# A helical minibinder against UDP-glucose 4-epimerase

The target is UDP-glucose 4-epimerase, or possibly one domain of it. The site is built mostly from two stretches of loop, one running from G64 to E70 and the other from R115 to F119, with H47 and D72 on strands nearby.

Target sequence: MSDTTETAALESTPTIEGEEKSRVAMTQAAIDLLADLVDKHGQLMFHQSGGCCDGSSPMCFPEGDFLTSEADVLLGHFDLPIDDAEKAGLDFWMSTEQFEYWKHTHLTIDVVPGRGSGFSVESPTGNRFIIRSTLMDVG

Starting binder, 82 residues: QELFEKLSPELRKAIRVLYRTYRKLQRKFENAENNEDFDEELLEELREMYKEFKLIWKRYVKYFEKQGISEEKIEEILKELQ

The two are predicted to dock like this:
Amino acid sequence: MSDTTETAALESTPTIEGEEKSRVAMTQAAIDLLADLVDKHGQLMFHQSGGCCDGSSPMCFPEGDFLTSEADVLLGHFDLPIDDAEKAGLDFWMSTEQFEYWKHTHLTIDVVPGRGSGFSVESPTGNRFIIRSTLMDVG
Amino acid sequence: QELFEKLSPELRKAIRVLYRTYRKLQRKFENAENNEDFDEELLEELREMYKEFKLIWKRYVKYFEKQGISEEKIEEILKELQ
């Protein structure tokens, strides 16, 4: 089994003021699944609301369907490599509470077989998004 | 559906998302109730979905309260849409 799906294929644009390093990336498998989901649902977003360990699942929604506030951190912005530029943007959000757990880690969104959240748009596909993490030096 | 119609277009859009989310939870529970193969895996799935629903609900309530719309009024509006 190739392990290339665990390797980051796209790094986010940093979004936290004063930071230059990407905090979140995605694998090619995640890119491919997201491209299909954008085709069905339009522009998408992620929100990581829970979990503290490798293998936690962020929820994926149509952009704007999960309301964000001052209690959230925008962890990174992606431009998906798809033809429709108006739908290519994808923000990864995290609650401030979750950020306290993850603030020293680089996250990679990957895809594994399984049942995702009933509210997450990938759930009917028989796949789920997961977060893989490694330590990072944020300065 | 008088309460719904008084909302701004932006608030009506938000209510539609919340209603759709609520209906999705309802349908999942209804389907599980009628499932002869109910097992521990399904129960855990329902439990997780309910937790996620509560999170989404809380965020919408907070949003509407900032707009002067109470949780009780949100519930009344959703009942009207039913």

The binder presents its second and third helices to this surface. Its T21, K24, L25, M49, E52, F53 and I56 gather around the target's F119, while R20, R59, Y60 and Y63 face the loop carrying the target's D65, F66 and L67. Every structure and outcome here is a computed prediction, with no experimental test behind it. Each mutant is made from the running best and compared with it.

## Around the target's F119

T21N leaves computed binding essentially unchanged. The binder's threonine, on helix 2, lies against the target's F119, and asparagine does the same. The two are polar and similar in size, so either apparently serves beside the ring. The starting design stays the running best.

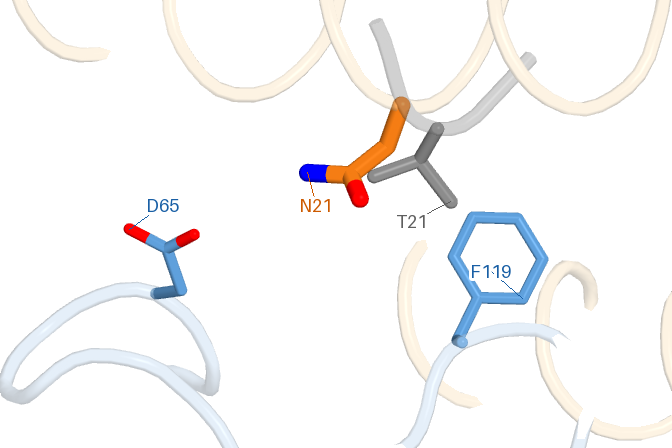
T21N near the target's D65 and F119, with the old side chain in gray, the new one in orange and target residues in blue. Throughout, dashed lines are the polar contacts of just the one model drawn; the description keeps to bonds found in a majority of the models.

F53S is predicted to impair binding severely. The phenylalanine on helix 3 meets the target's F119, one aromatic side chain against another, whereas the serine mutant cannot be placed on the target with confidence. A small hydroxyl side chain probably leaves a gap in the hydrophobic surface that receives the ring.

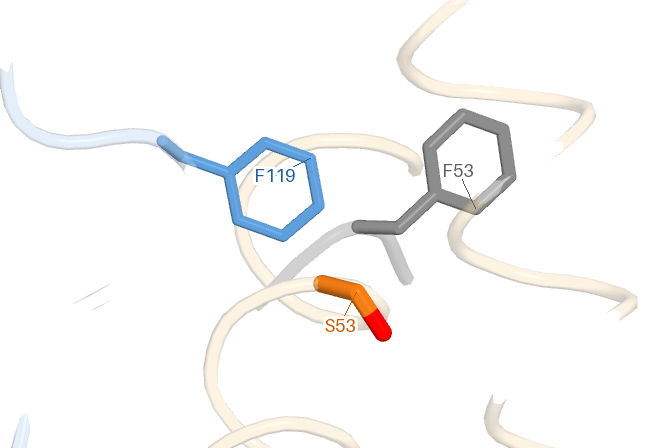
F53S beside the target's F119.

## Along helix 3

With R59Y, computed binding goes down sharply. The binder's arginine lies against the target's F66, hydrogen-bonds to the backbone of L67 and forms a salt bridge with D72. Tyrosine keeps the first two interactions and adds packing on H47, but offers D72 only a neutral hydrogen bond. Nearby, the binder's I56 moves from the target's F61 to M59, and its Y60 switches backbone partners from D65 to L67. The lost charge pair is a likely cause, perhaps compounded by these adjustments.

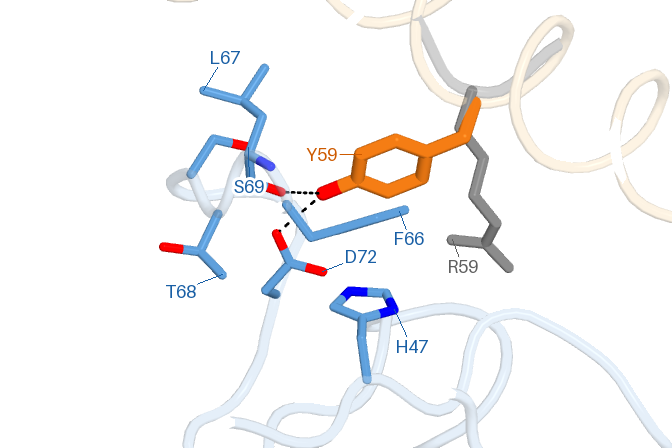
R59Y with the target's H47, F66, L67 and D72, the old binder superimposed on the new pose.

L55N has a negative predicted effect. The leucine only grazes the target's S49, and asparagine finds no lasting partner. Elsewhere, the binder's I56 loses the target's F61 and F66, and its E45 loses the salt bridge to R115. Leucine favors a helix much more than asparagine does, so it may help by holding its neighbors in position.

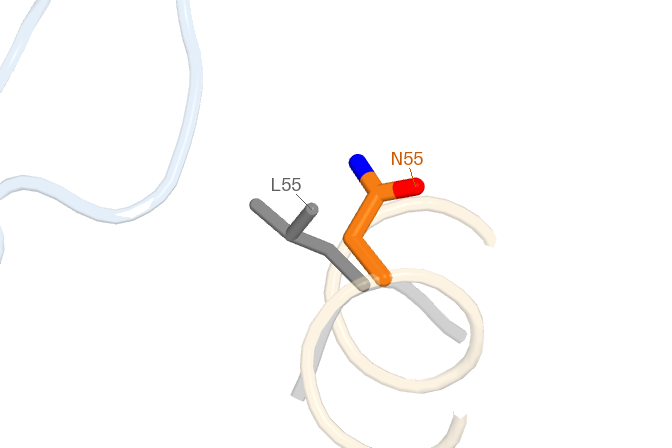
L55N, with the old binder overlaid on the new pose and no target residue close enough to draw.

The R59L mutant is predicted to bind far more weakly, and its position on the target becomes uncertain. Leucine is greasy enough for the target's F66, but it can neither donate a hydrogen bond to the L67 backbone nor pair with D72. Together with the tyrosine result, this suggests that the pocket needs arginine's positive charge as well as its packing surface.

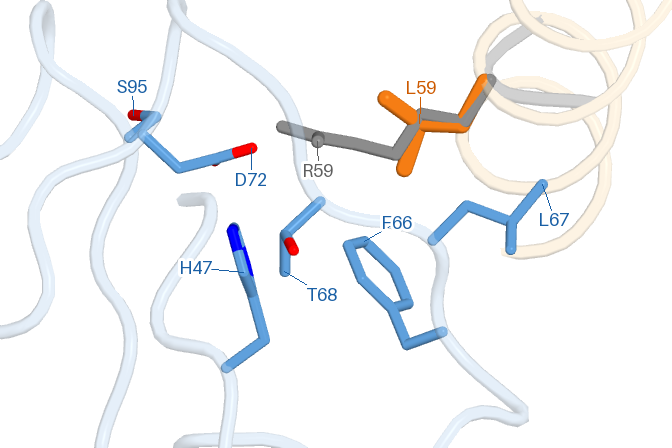
R59L placed on the earlier design's pose, near the target's H47, F66, L67 and D72.

## Opposite the target's R115

E41W makes computed binding fall steeply. The glutamate on helix 3 just brushes the target's R115, while tryptophan rests against it. Aromatic rings often pair well with arginine, but here the binder's I56 loses the target's F61, and its R59 loses the hydrogen bond to the L67 backbone. The bulky ring may gain its peripheral contact by unseating the helix farther along.

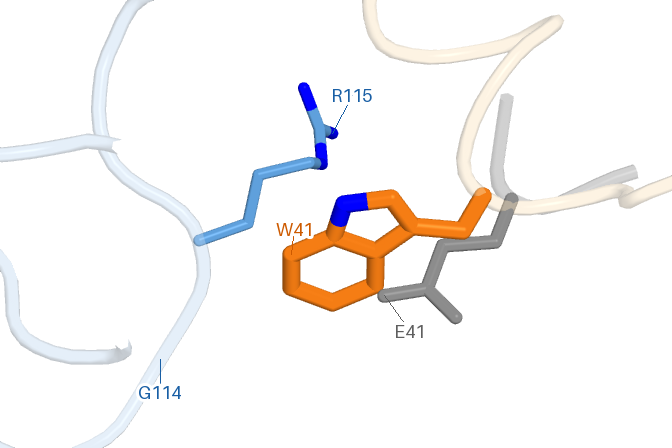
E41W near the target's G114 and R115, with the old binder superimposed on the new pose.

E45R is predicted to improve binding, and it becomes the running best. The glutamate lies along the target's R115 and forms a salt bridge with it. Arginine keeps the packing but puts two positive charges close together. Arginine side chains can stack despite their charge, and the target is acidic overall, so either factor could contribute. The contacts alone do not account for the gain.

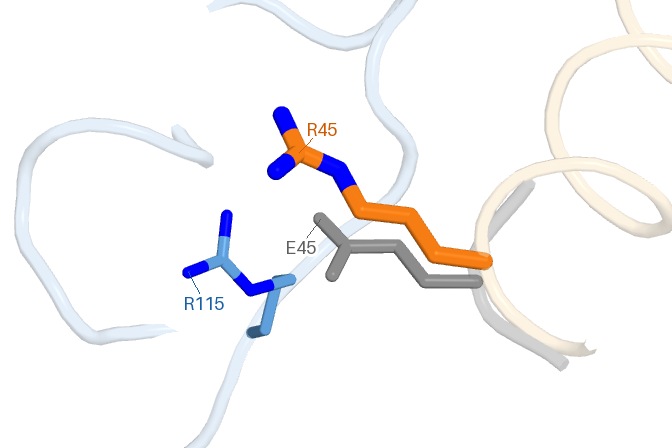
E45R beside the target's R115.

## Helix 2 and the L67 side of the site

Computed binding goes down with I15M. In the running best, this helix 2 isoleucine is modelled against the target's F119, and the more flexible methionine does not hold that contact. A salt bridge from the binder's K66 to the target's E70 returns, evidently without compensating. I15 is not among the starting design's main contacts, so I would read its role at F119 cautiously.

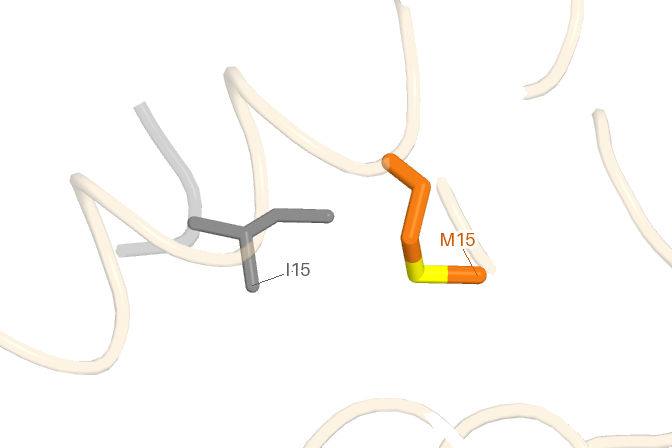
I15M, with the old binder overlaid on the new pose and no target residue within drawing range.

For Y63K, the predicted effect is strongly negative. Both the tyrosine and the lysine on helix 3 touch the target's L67, so no lost partner explains the drop. A broad ring plausibly covers a leucine better than a slender, mobile chain with a charged tip.

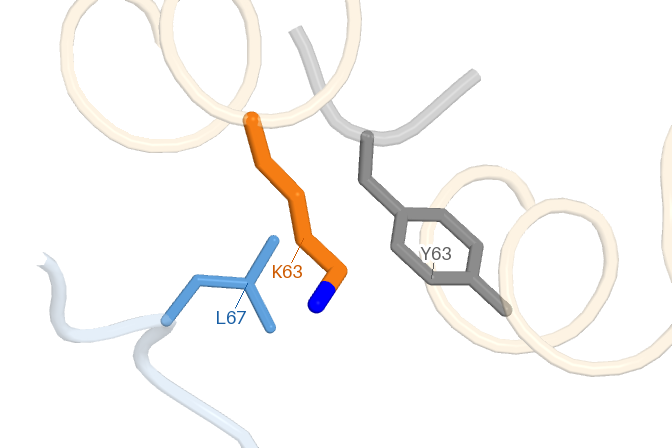
Y63K next to the target's L67.

A32F is predicted to weaken binding. Neither alanine nor phenylalanine at this helix 2 position makes persistent contact with the target, so the interface offers no explanation. The larger side chain might disturb the binder's own packing.

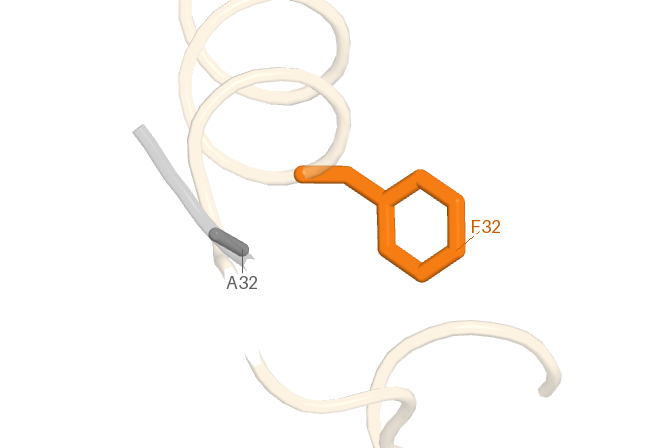
A32F, with the old binder superimposed on the new pose and no target residue near enough to show.

L11F lowers computed binding. The leucine, early in helix 2, is modelled against the target's F119, but phenylalanine makes no consistent contact. L11, like I15, lies outside the main starting interface, and the ring may simply fit poorly where leucine sits.

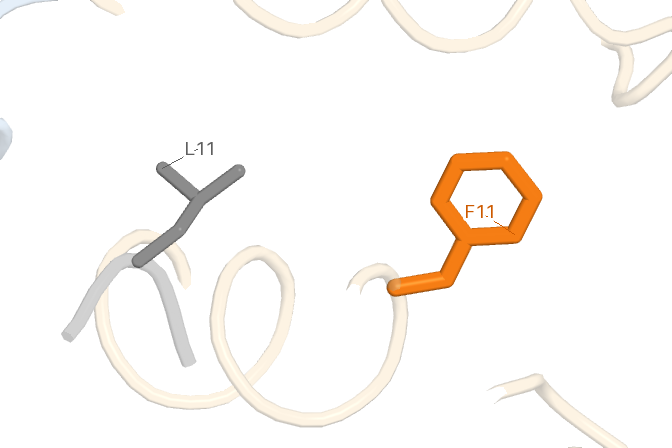
L11F, with the old binder overlaid on the new pose and no target residue close enough to appear.

Y60V is predicted to bind much more weakly, and no reliable pose emerges. The tyrosine on helix 3 hydrogen-bonds to the backbone of the target's D65 and leans on L67. Valine has no polar group and branches right beside the main chain, which may suit neither the helix nor the target backbone it faces.

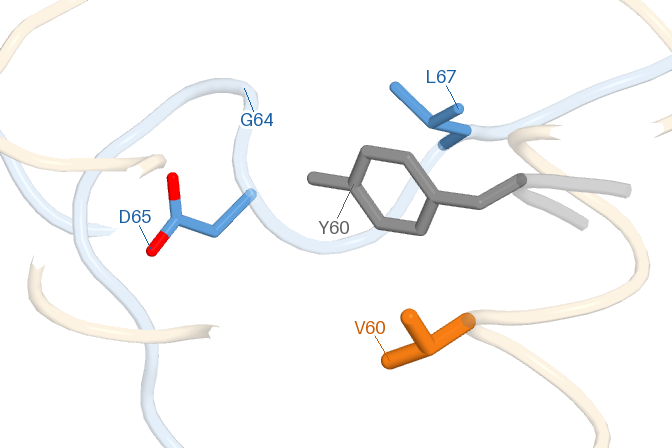
Y60V placed on the earlier design's pose, with the target's G64, D65 and L67.

E10M brings a large drop in computed binding. This helix 2 glutamate is modelled hydrogen-bonding to the target's H41 and touching P62, though it also sits near the like-charged D65. Methionine removes that repulsion but keeps neither contact, while the binder's Y60 picks up packing on D65. The polar interaction may be worth more than the repulsion costs.

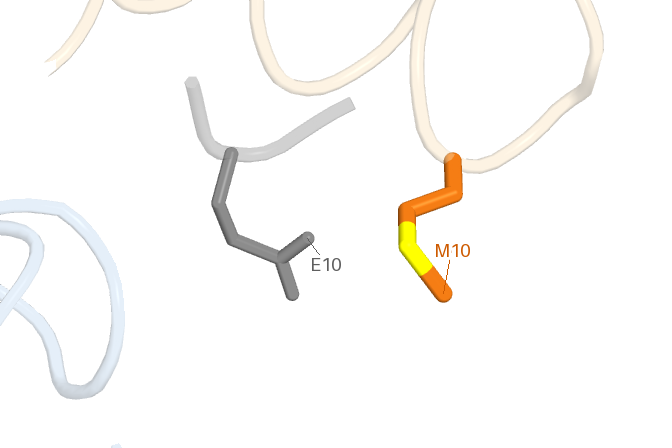
E10M, with the old binder superimposed on the new pose and no target residue near enough to draw.

The predicted effect of A14V is markedly negative. Alanine on helix 2 is modelled against the target's F119, whereas valine loses that contact and only skims L67. A branched side chain may be too bulky for this spot, and valine is also a poorer helix former.

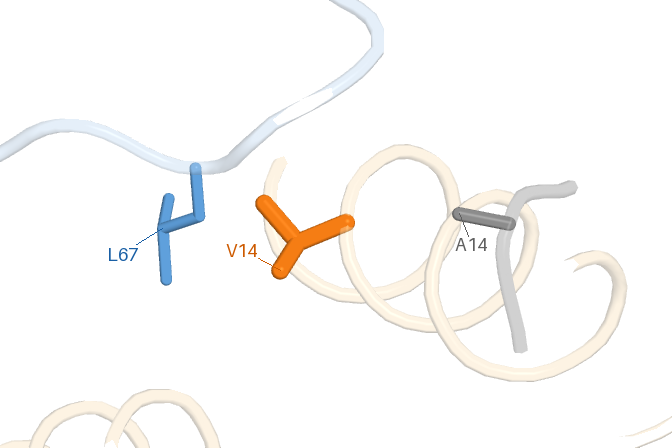
A14V near the target's L67, with the old binder overlaid on the new pose.

## Helix 3 across the two target loops

E52P is predicted to impair binding. The glutamate lies against the target's M59, S117 and F119 and hydrogen-bonds to S117. Proline keeps M59 and F119 but loses S117 altogether. The missing hydrogen bond and the strain of a proline within a helix could both contribute.

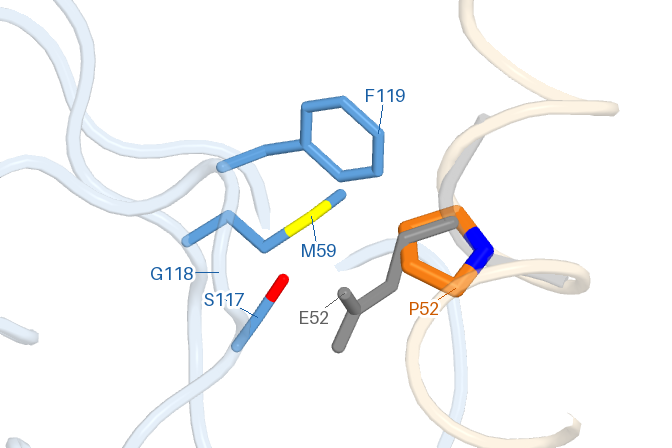
E52P with the target's M59, S117, G118 and F119.

R45Q sends computed binding well below that of the running best. Glutamine still touches the target's R115, now without charge repulsion, but the binder shifts. Its R59 gains a hydrogen bond to the target's H47, Y63 reaches S69, Y60 trades the D65 backbone for that of L67, and I56 leaves F61. Since arginine outperforms both glutamate and glutamine, charge pairing with R115 does not appear to govern this position. Arginine's reach or flat end group may matter more.

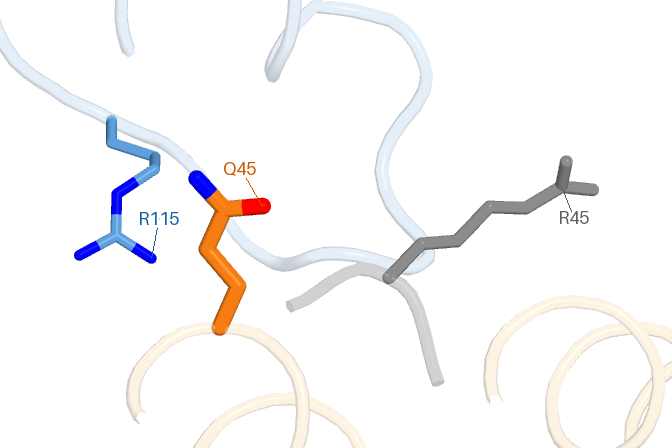
R45Q beside the target's R115, with the old binder superimposed on the new pose.

Y60I greatly weakens predicted binding and leaves the pose unresolved. Isoleucine could in principle replace tyrosine's packing on the target's L67, but it cannot hydrogen-bond to the D65 backbone. It is nonpolar and beta-branched like valine, and its extra carbon brings no rescue.

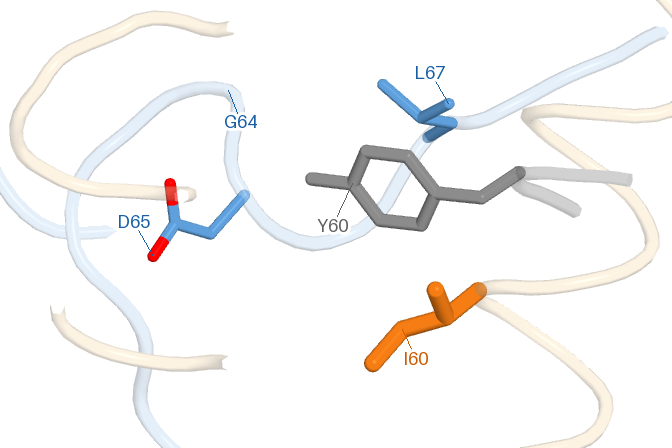
Y60I placed on the earlier design's pose, near the target's G64, D65 and L67.

The Y60N mutant is predicted to bind more tightly and takes over as the running best. Asparagine keeps the contact with the target's L67 but gives up tyrosine's hydrogen bond to D65, so that bond is dispensable. The binder settles into a different position: its V17 gains the target's F66, R20 hydrogen-bonds to the G64 backbone and Y63 reaches S69, while I56 loses F61. A compact polar side chain may permit this fit where the beta-branched valine and isoleucine do not.

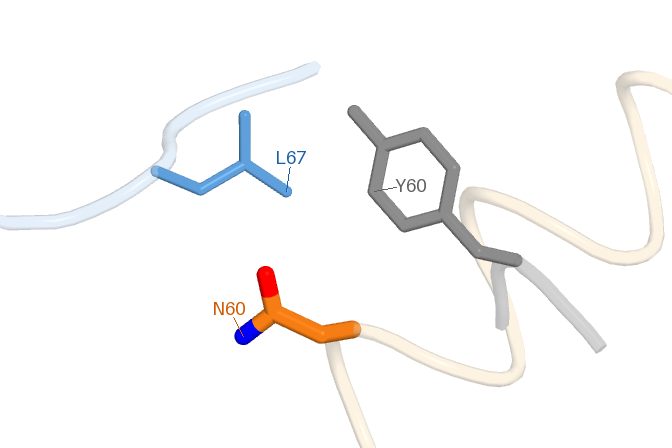
Y60N beside the target's L67, with the old binder overlaid on the new pose.

## The assembled interface

The best design overall is E45R + Y60N, which is predicted to bind far more tightly than the start and has a confidently modelled interface.

Final sequence: QELFEKLSPELRKAIRVLYRTYRKLQRKFENAENNEDFDEELLERLREMYKEFKLIWKRNVKYFEKQGISEEKIEEILKELQ

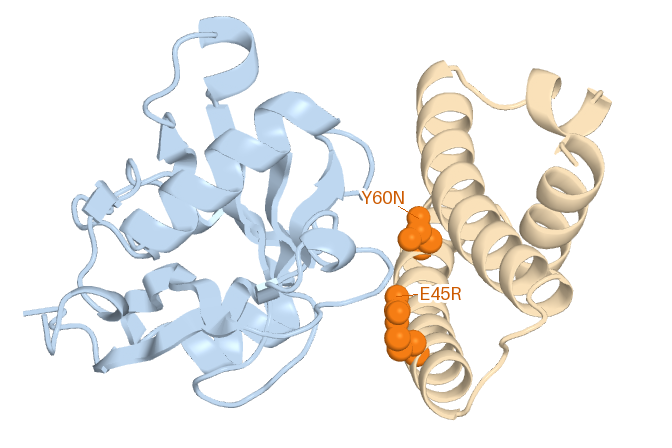
The whole final complex, with the target in pale blue, the binder in pale orange and the E45R and Y60N side chains as orange spheres.

The predictions favor a binder that surrounds the target's F119 with mostly hydrophobic surface, supplied here by M49, F53, I56 and L25, with T21 and K24 alongside. Position 53 prefers its aromatic ring to serine, while position 21 accepts threonine or asparagine. The binder's E52 adds a hydrogen bond to the target's S117, and arginine is the best residue tried at 45, opposite R115.

At the other loop, the models favor arginine at 59, where it combines packing on the target's F66, a backbone hydrogen bond to L67 and a salt bridge to D72. The target's L67 is best met by asparagine at 60 and tyrosine at 63, with V17 assisting. Basic side chains complete the rim, the binder's R20 and K24 pairing with the target's D65 and its K62 with E97.

The predictions argue against removing the charge at 59, placing beta-branched hydrophobics at 60, or putting residues that form helices poorly at 52 and 55. They also disfavor added bulk at 11, 14, 32 and 41, and methionine at 10 or 15.